Biochemist: The target is a carrier domain-containing protein from Actinomycetes, and the binder is an antibody Fv.
Target sequence: MITETAFIQIVRDELALPLAETDLENDFDKVVSWDSLHLLRLIAAVEKETGKRVSVGKLLSERSLRGIYTLLAA
Starting design, heavy and light chains: VH: EVQLVESGGGLIQPGGSLRLSCAASGLTVSGNEMSWVRQAPGKGLEWVSVIGRSGSTLYADSVKGRFTISRDNSKNTLYLQMNSLRAEDTAVYYCARNYLHLDSWGQGTLVTVSS VL: DIQMTQSPSSLSASVGDRVTITCQASQDTVSIFNWYQQKPGKAPKLLIYDASKLHTGVPSRFSGSGSGTDFTFTISSLQPEDIATYYCQQSNEYGMTFGQGTRLEIK

A model of the two together, with the target as the first chain:
């Protein structure tokens, strides 16, 4: 199970995104630099850290980084 | 309704340069990921490039270093600058919306690279 | 570098037939998988995204399934307007790749 701290570090390090703590709750439309390449790179990094395959399809409906983290931590 | 209209195709010699345009309506180019896909006559589809909402880009290996995807948000237009053209670049070039799946396509513009 | 291989390359079937096309990825690195239809002289159209989800306005006779490296596209009852070439396509963090296409003809 990935922790919130580890998840935040992956977003900052692997995606080169300047992440404020409030950005986890923001709708992706408010995160001007977010796109599907960021999602795919995030998934690849999480798979490397956890050793578990991640379904892109389930994550496509999530509108925030909080939502993505919640699915990954379940 | 989303409409994508490509232009700028034509006949060019090997080694030449050409810039394709894709005029969009019903969506904003800046608010969407936008891709170029090409199809050589009688052949299958080949992805060329994508530009994301952030402005980050990705290219197929066959065009990397020769082609540049860009956009002009004030004109709502996507571009593909093609340099050092080769005969194998001959194709119909489509612009399309998105990257994960291409859910809107233009009609295409033909680029012929021939000596 | 992921390759997508469709089978068959072409097929001929009668109206009302069940048609099946398969697509195999060379590596288990597909992040999302889709199917397109291209009629002669026209741009491709998205039919199915994320392996099995129908794109808006696509008739229910079209369906898709599969995961990992093996994906299947089905037309449950072939119609005359289904004459086209069908393409599978994957996207991952390195790029997008299409299969070579399957030409579908109607007898």
């Amino acid at each position: 199970m990935i922790t919130e701290t580890a998840f935040i570090q992956i977003v900052r390090d692997e995606l080169a995104l300047p992440l404020a703590e409030t950005d986890l709750e923001n709708d992706f439309d408010k995160v001007v630099s977010w796109d599907s390449l960021h999602l795919l790179r995030l998934i690849a990094a999480v798979e490397k850290e956890t050793g578990k395959r991640v379904s892109v399809g389930k994550l496509l409906s999530e509108r925030s980084l909080r939502g993505i983290y919640t699915l990954l931590a379940a | 309704e989303v409409q994508l209209v490509e232009s700028g195709g034509g006949l060019i010699q090997p080694g030449g340069s050409l810039r394709l345009s894709c005029a969009a309506s019903g969506l904003t180019v800046s608010g969407n990921e936008m891709s170029w896909v090409r199809q050589a006559p009688g052949k299958g589809l080949e992805w060329v490039s994508v530009i994301g909402r952030s402005g980050s880009t990705l290219y197929a290996d066959s065009v990397k270093g020769r082609f540049t995807i860009s956009r002009d948000n004030s004109k709502n237009t996507l571009y593909l600058q093609m340099n050092s053209l080769r005969a194998e670049d001959t194709a119909v070039y489509y612009c399309a919306r998105n990257y994960l799946h291409l859910d809107s396509w233009g009609q295409g513009t033909l680029v012929t690279v021939s000596s | 570098d992921i390759q997508m291989t469709q089978s068959p390359s072409s097929l001929s079937a009668s109206v009302g037939d069940r048609v099946t096309i398969t697509c195999q990825a060379s590596q288990d690195t597909v992040s999302i998988f889709n199917w397109y239809q291209q009629k002669p002289g026209k741009a491709p159209k998205l039919l199915i995204y994320d392996a099995s989800k129908l794109h808006t306005g696509v008739p229910s006779r079209f369906s898709g399934s599969g995961s990992g490296t093996d994906f299947t596209f089905t037309i449950s009852s072939l119609q005359p307007e289904d004459i086209a070439t069908y393409y599978c396509q994957q996207s991952n963090e390195y790029g997008m790749t299409f299969g070579q296409g399957t030409r579908l003809e109607i007898k």
Everything said here about structure or binding comes from computed predictions; none of it has been measured.

Biochemist: I number residues sequentially along each chain, with H: and L: for the antibody and no prefix for the target. The first trial is H:G52N + H:R53L, both in CDR-H2. How does it fare?

Structural biologist: It is predicted to bind worse than the starting design, which remains the baseline. H:Gly52 makes only marginal contact with the target's Asp35, whereas H:Asn52 packs against it and hydrogen-bonds to it. H:Arg53 lies loosely along target residues from Phe28 to Asp35; H:Leu53 packs on Asp35 alone, and H:Ser54 loses its packing on Ser33. Perhaps a greasy side chain suits acidic Asp35 poorly, but the pair cannot be separated.

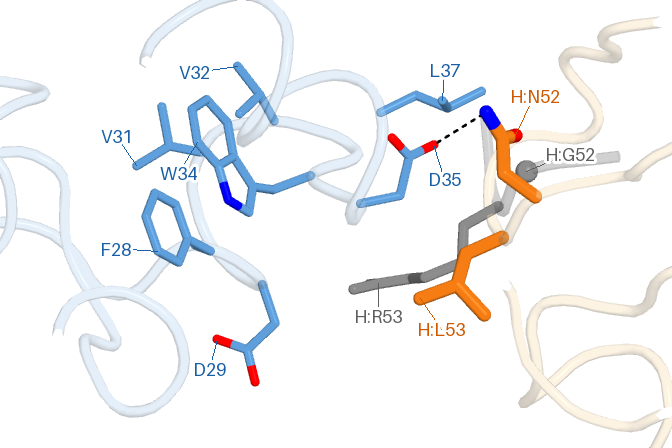
Close-up of H:R53L and H:G52N with target residues Phe28, Asp29, Val31, Val32, Trp34, Asp35 and Leu37; the old side chains are gray, the new ones orange and the target's residues blue. The close-ups each come from a single predicted structure, whose polar contacts are dashed; only those that persist from model to model count as bonds in the text.

Biochemist: Next come two neighbours in CDR-H3, H:Y99S + H:L100W. One loses its aromatic ring and the other gains a large one.

Structural biologist: This trial ranks lower, so the baseline stays. There, H:Tyr99 packs on the target's Leu37 and Leu40, and H:Leu100 on Ser36 and Leu40. After the change, the model cannot place either new side chain with confidence. Serine is too small and polar to replace tyrosine's hydrophobic surface, which may contribute, though the bulkier tryptophan could equally be at fault.

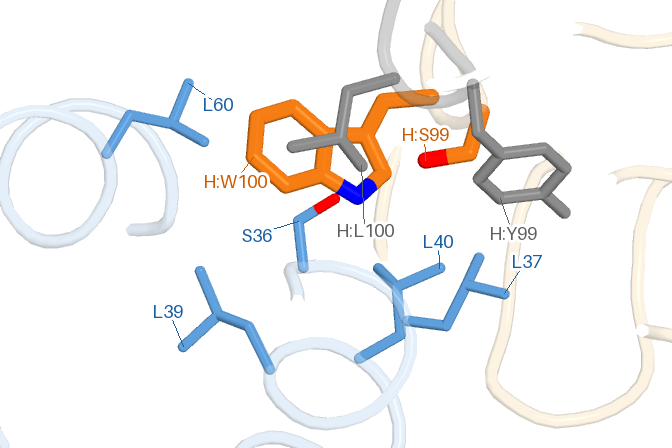
Close-up of H:L100W and H:Y99S with target residues Ser36, Leu37, Leu39, Leu40 and Leu60.

Biochemist: What about H:E33F + H:Y99S? Position 33 is in CDR-H1, and phenylalanine replaces its acid with a ring.

Structural biologist: The pair is predicted to bind far more weakly, and the baseline is unchanged. H:Glu33 sits uncomfortably near the like-charged Asp35 of the target, yet its side chain hydrogen-bonds to both the side chain and the backbone of Ser36. Phenylalanine cannot make those bonds, a likely part of the loss. H:Ser99 also gives up tyrosine's ring, and neither replacement has a reliable predicted position.

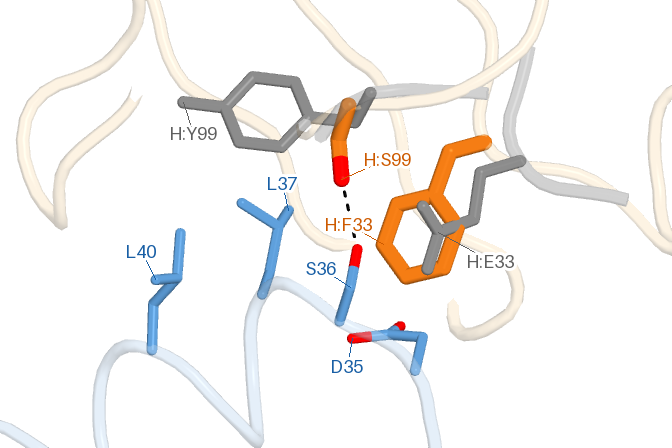
Close-up of H:E33F and H:Y99S with target residues Asp35, Ser36, Leu37 and Leu40.

Biochemist: On the light chain, the trial is L:T29Q + L:K53H, in CDR-L1 and CDR-L2.

Structural biologist: It is predicted to bind about as well as the baseline, which is kept. L:Thr29 only grazes the target's Arg53, and L:Lys53 only grazes Gly57. The glutamine and histidine hold no stable contact at all, while H:Leu100 picks up packing on Leu60. With so little contact at either position to begin with, a small effect is unsurprising.

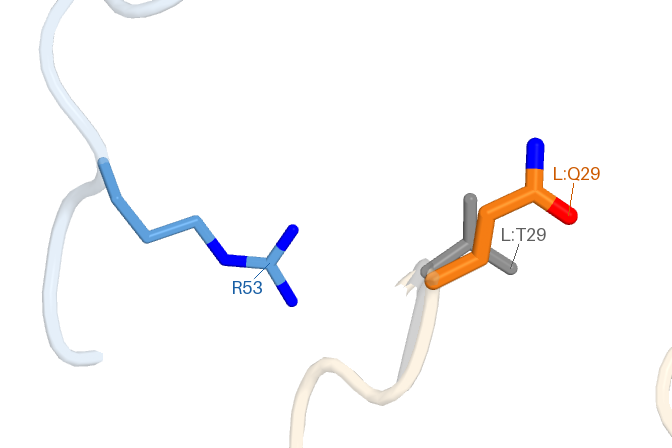
Close-up of L:T29Q with target residue Arg53.

Biochemist: Now a single substitution in CDR-L1, L:D28G, which removes an acidic side chain altogether.

Structural biologist: Its rank is essentially level with the baseline, so nothing is carried forward. L:Asp28 forms a salt bridge with the target's Arg53. Glycine has no side chain to replace it, and the neighbouring L:Val30 also loses its backbone hydrogen bond to Arg53. Since this substitution stands alone, the salt bridge appears to add little to predicted affinity, possibly because it lies at an exposed edge, though the contacts cannot confirm that.

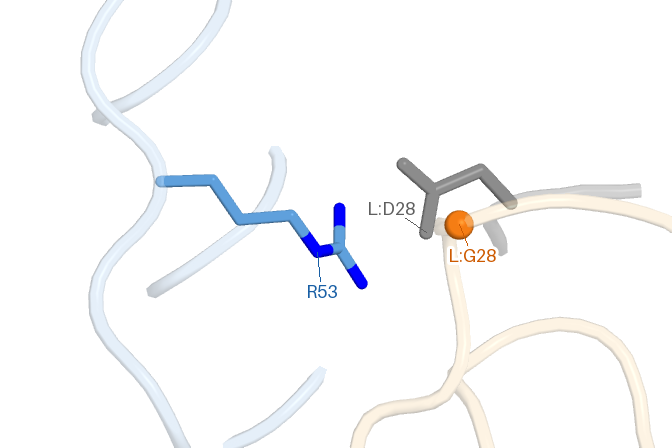
Close-up of L:D28G with target residue Arg53.

Biochemist: The same position changes again in L:D28Q + L:E93P, this time keeping a polar side chain. L:Glu93 is in CDR-L3.

Structural biologist: Again there is no clear predicted difference, and the baseline stands. L:Gln28 still packs on the target's Arg53 but, being uncharged, has no salt bridge. L:Pro93 keeps the packing of L:Glu93 on Leu40 and Arg41 but loses Ala44. L:Val30 trades its backbone bond to Arg53 for packing on Leu40 and Ile43, and H:Leu100 reaches Leu60. These gains and losses may roughly cancel.

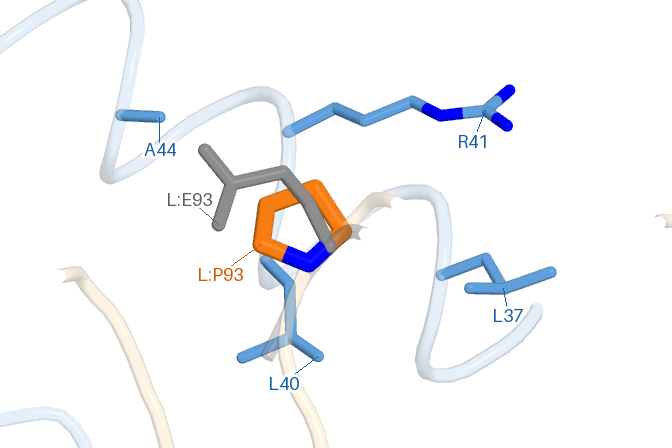
Close-up of L:E93P with target residues Leu37, Leu40, Arg41 and Ala44.

Biochemist: Back to the heavy chain for H:E33Q + H:G52Q. Glutamine at 33 removes the negative charge while keeping the length.

Structural biologist: The trial is predicted to bind worse, leaving the baseline in place. H:Gln33 is free of the charge clash with the target's Asp35, but it retains only one hydrogen bond to Ser36, losing the bond to that residue's backbone and its packing. H:Gln52 adds packing on Asp35 and Leu37 and a bond to Ser36. Those additions evidently do not compensate; the weaker grip of residue 33 is one plausible reason.

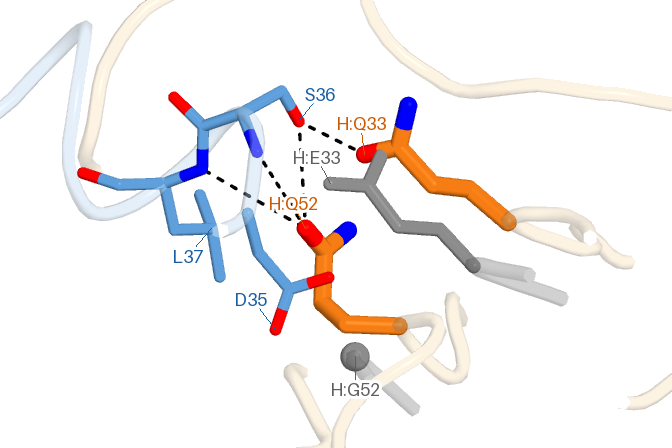
Close-up of H:E33Q and H:G52Q with target residues Asp35, Ser36 and Leu37.

Biochemist: H:L100F comes alone, swapping a branched aliphatic side chain in CDR-H3 for a flat aromatic one.

Structural biologist: It ranks lower, and the baseline keeps its leucine. This is instructive, because the contacts look richer: H:Phe100 packs on the target's Ser36, Leu39, Leu40, Val56 and Leu60, where H:Leu100 touches only Ser36 and Leu40. H:Arg53 even gains a salt bridge with Asp29. However, H:Tyr99 loses its packing on Leu37, so the larger ring may be displacing its neighbour.

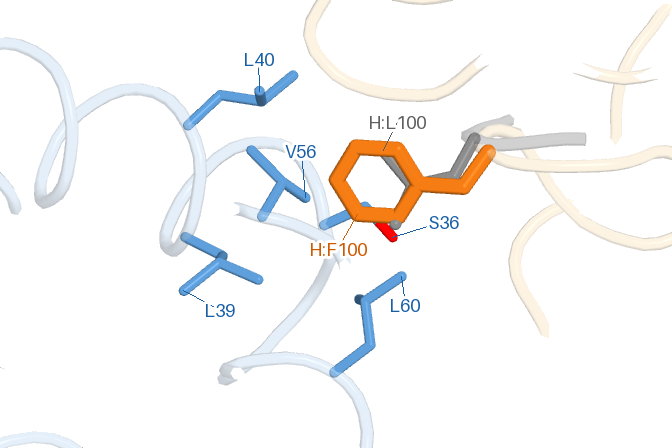
Close-up of H:L100F with target residues Ser36, Leu39, Leu40, Val56 and Leu60.

Biochemist: Next, two aromatics arrive together: H:S56Y in CDR-H2 and L:E93F in CDR-L3.

Structural biologist: H:S56Y + L:E93F is predicted to bind about equally well, so the baseline is retained. H:Ser56 hardly meets the target's Leu37, while H:Tyr56 packs on it. L:Phe93 also turns to Leu37, abandoning the contacts that L:Glu93 makes with Leu40, Arg41 and Ala44. New hydrophobic contact on one side may be offset by lost contact on the other.

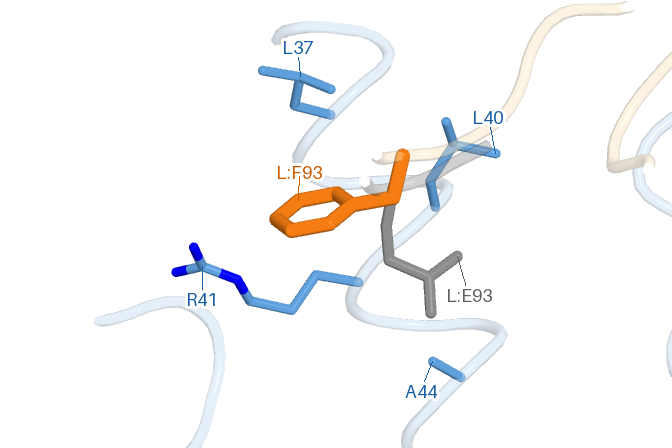
Close-up of L:E93F with target residues Leu37, Leu40, Arg41 and Ala44.

Biochemist: H:Y99F + L:T29E is a lighter touch on CDR-H3, deleting only a hydroxyl, with an acid added in CDR-L1.

Structural biologist: The prediction barely moves, and the baseline stays. H:Phe99 packs on the target's Leu37 and Leu40 just as H:Tyr99 does, suggesting that the ring matters more than the hydroxyl. L:Glu29 remains at the margin of Arg53, like the threonine before it, and its opposite charge brings no visible salt bridge.

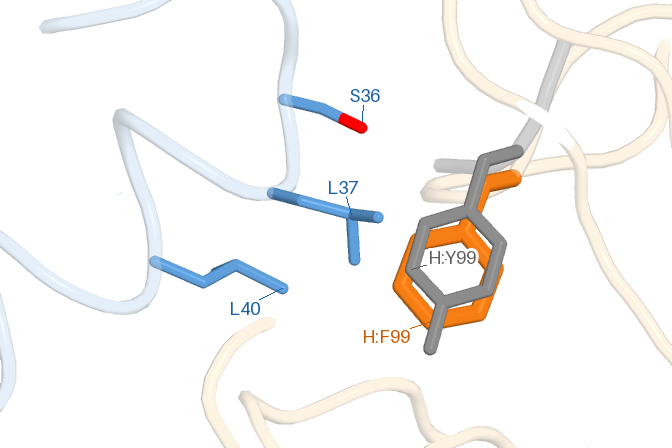
Close-up of H:Y99F with target residues Ser36, Leu37 and Leu40.

Biochemist: H:R53K + H:L100Y keeps the positive charge in CDR-H2 but places a polar aromatic in CDR-H3.

Structural biologist: This one is predicted to bind more weakly than the baseline, which is not replaced. The model settles on no dependable position for H:Lys53 or H:Tyr100. The baseline's H:Arg53 skims several target residues between Phe28 and Asp35, and H:Leu100 packs on Ser36 and Leu40. Tyrosine's extra size and polarity may suit that leucine's place badly, but this pair alone cannot assign the blame.

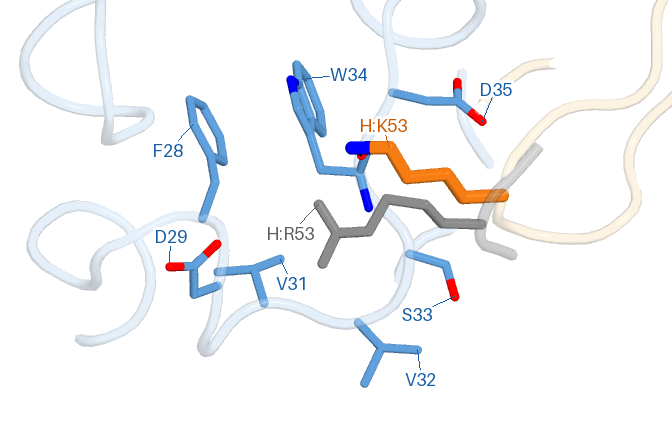
Close-up of H:R53K with target residues Phe28, Asp29, Val31, Val32, Ser33, Trp34 and Asp35.

Biochemist: In H:E33K + H:Y99T, the charge at 33 is reversed, which on paper should attract the target's Asp35.

Structural biologist: Even so, it ranks far lower, and the baseline holds. Neither H:Lys33 nor H:Thr99 is placed convincingly, so the hoped-for attraction never appears. What goes missing is the hydrogen bonding of H:Glu33 to Ser36 and the packing of H:Tyr99 on Leu37 and Leu40. Threonine lacks the aromatic surface, which may account for part of the drop.

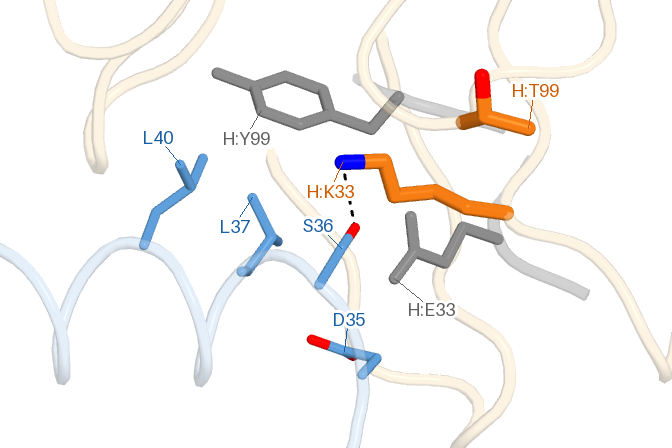
Close-up of H:E33K and H:Y99T with target residues Asp35, Ser36, Leu37 and Leu40.

Biochemist: H:R53L returns, now paired with L:D28Q.

Structural biologist: Together they are predicted to bind much as the baseline does, and it remains in force. H:Leu53 packs on the target's Ser33 and Asp35, and its backbone hydrogen-bonds to Asp35. H:Ser54 loses its packing on Ser33. L:Gln28 swaps the salt bridge to Arg53 for packing, L:Val30 loses its backbone bond there, and H:Leu100 gains Leu60. Leucine at H:53 is therefore not necessarily harmful; new contacts may make up for the lost charge.

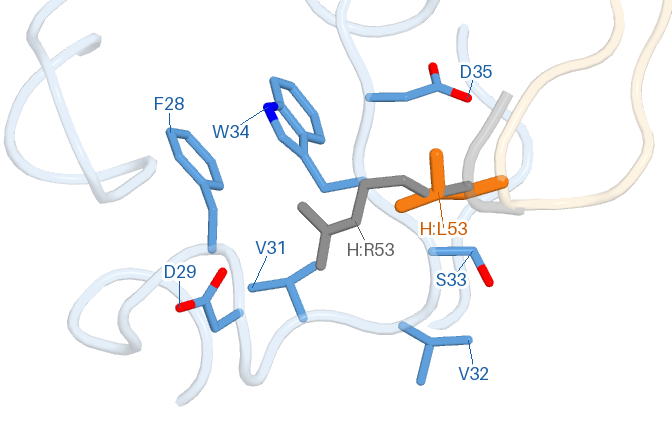
Close-up of H:R53L with target residues Phe28, Asp29, Val31, Val32, Ser33, Trp34 and Asp35.

Biochemist: Two bulky replacements follow: H:S54K in CDR-H2 and L:E93W in CDR-L3.

Structural biologist: H:S54K + L:E93W is predicted to bind worse, so the baseline is untouched. H:Ser54 packs on the target's Ser33 and hydrogen-bonds to Asp35, while L:Glu93 packs on Leu40, Arg41 and Ala44. Neither large newcomer has a trustworthy modelled position. Size is a reasonable suspect at both sites, but their effects are not separated.

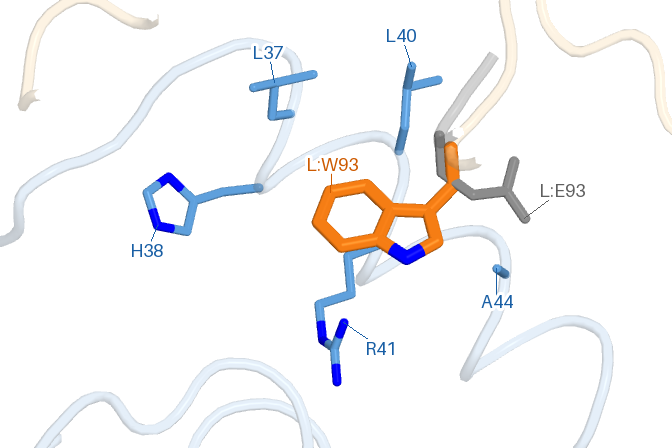
Close-up of L:E93W with target residues Leu37, His38, Leu40, Arg41 and Ala44.

Biochemist: H:L100Y now appears without a partner.

Structural biologist: It ranks below the baseline, so leucine is kept. H:Leu100's packing on the target's Ser36 and Leu40 is replaced by a tyrosine whose placement is uncertain. This shows that the substitution is unfavourable by itself in the predictions. As with phenylalanine, a larger aromatic does not improve on leucine here, probably for reasons of size or shape.

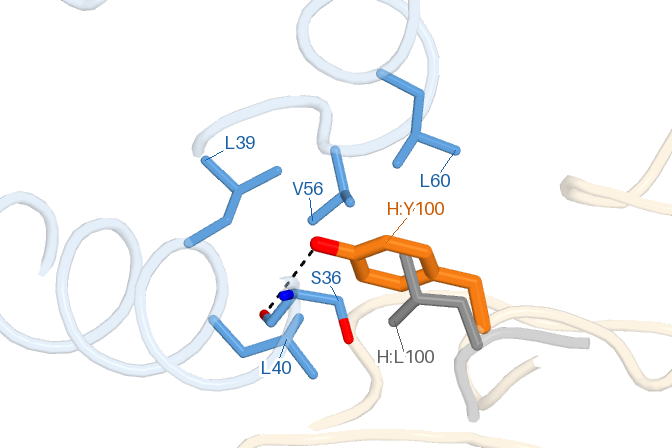
Close-up of H:L100Y with target residues Ser36, Leu39, Leu40, Val56 and Leu60.

Biochemist: H:E33D + H:S56Q shortens the acid in CDR-H1 and lengthens a polar side chain in CDR-H2.

Structural biologist: It is predicted to bind more tightly, and both substitutions enter the new baseline. H:Asp33 keeps both hydrogen bonds to the target's Ser36, to side chain and backbone, though it is still near Asp35. H:Ser56 barely reached Leu37; H:Gln56 packs on Leu37 and Asp35 and hydrogen-bonds to Asp35, His38 and Arg41. H:Arg53 now bonds to the backbone of Phe28 and Val31. The longer amide's added reach is a likely contributor, but the two changes are not tested apart.

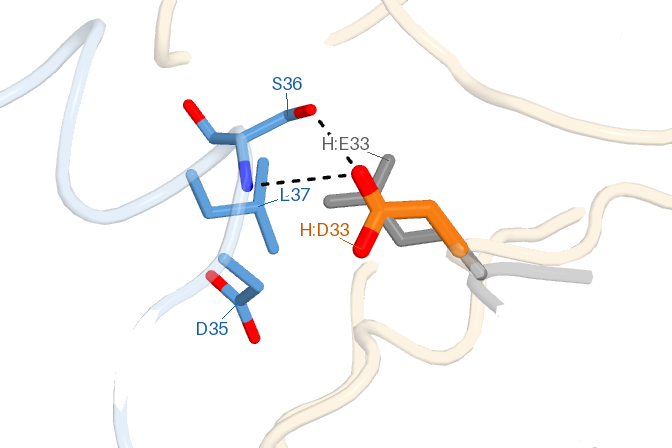
Close-up of H:E33D with target residues Asp35, Ser36 and Leu37.

Biochemist: Starting from that design, H:G52L + L:E93L puts a leucine in CDR-H2 and another in CDR-L3.

Structural biologist: The pair ranks higher, and it too is carried forward. H:Leu52 packs on the target's Asp35 and Leu37, where glycine offered almost nothing. L:Leu93 packs on Leu37 and Leu40; L:Glu93 had packed only on Leu40 in this baseline. L:Asp50 also gains a hydrogen bond to the backbone of Gly57. There are costs, including H:Gln56's bond to Asp35 and the backbone bond from H:Ser54 to Asp35. Matching leucines to a leucine-rich surface plausibly outweighs them, with credit shared between the two.

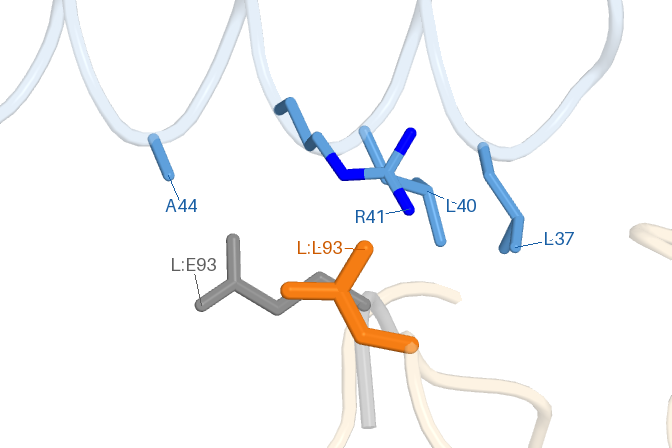
Close-up of L:E93L with target residues Leu37, Leu40, Arg41 and Ala44.

Biochemist: On top of those changes, L:K53L exchanges a charged side chain in CDR-L2 for a hydrophobic one.

Structural biologist: By itself, it is predicted to bind better, and the baseline takes it on. Both L:Lys53 and L:Leu53 pack on the target's Gly57, so the listed contacts do not explain the gain. Leucine may simply pay a smaller price for leaving water than charged lysine does.

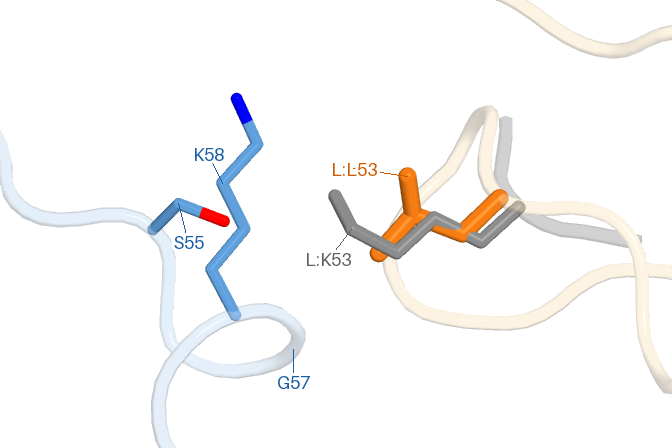
Close-up of L:K53L with target residues Ser55, Gly57 and Lys58.

Biochemist: Which design ranks highest overall, then?

Structural biologist: The one just reached, carrying H:E33D, H:G52L, H:S56Q, L:K53L and L:E93L. It is predicted to bind far better than the starting design, with a confidently modelled interface.
Final design, heavy and light chains: VH: EVQLVESGGGLIQPGGSLRLSCAASGLTVSGNDMSWVRQAPGKGLEWVSVILRSGQTLYADSVKGRFTISRDNSKNTLYLQMNSLRAEDTAVYYCARNYLHLDSWGQGTLVTVSS VL: DIQMTQSPSSLSASVGDRVTITCQASQDTVSIFNWYQQKPGKAPKLLIYDASLLHTGVPSRFSGSGSGTDFTFTISSLQPEDIATYYCQQSNLYGMTFGQGTRLEIK

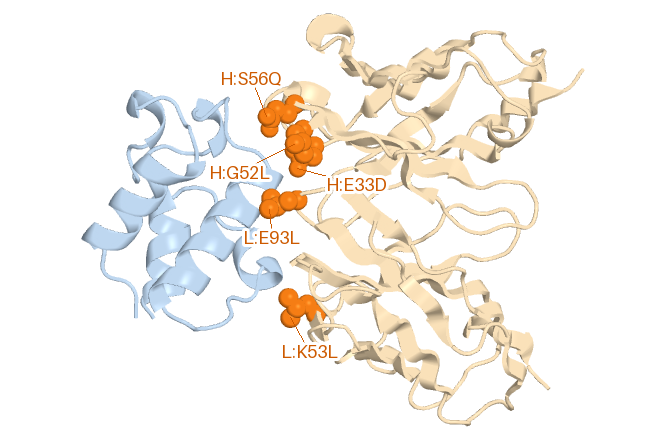
The whole final complex, with the target in pale blue, the binder in pale orange and the side chains that differ from the start as orange spheres.

Biochemist: So what does this target want from a binder?

Structural biologist: The predictions favor a hydrophobic centre with polar contacts around it. For the target's Leu37, Leu40 and Leu60, they favor leucine at H:100, the best-supported lesson, since phenylalanine and tyrosine each rank lower alone. Leucines at H:52 and L:93 also look good, though they were tested only together; at L:93, proline and phenylalanine appear neutral within pairs, and tryptophan came in a losing one. An aromatic at H:99 seems wise: phenylalanine is tolerated, while every pair with serine or threonine there ranks lower.

Around Asp35 and Ser36, a short acid at H:33 is favored for its bonds to Ser36, despite the nearby like charge. Glutamine, lysine and phenylalanine all came in losing pairs, so neutralizing or reversing that charge is not a dependable remedy. Glutamine at H:56 and the small serine at H:54 also fit, with less certainty. H:Arg53 is worth keeping for its bonds to the backbone of Phe28, Val31 and Trp34 in the final model, although leucine there gave mixed results.

At the light-chain edge, leucine at L:53 is favored on its own evidence. L:Asp28 bridges to Arg53, but losing that bridge costs little in the predictions, so effort is better spent elsewhere. Above all, avoid judging a substitution by its number of contacts: H:L100F gains several and still ranks lower.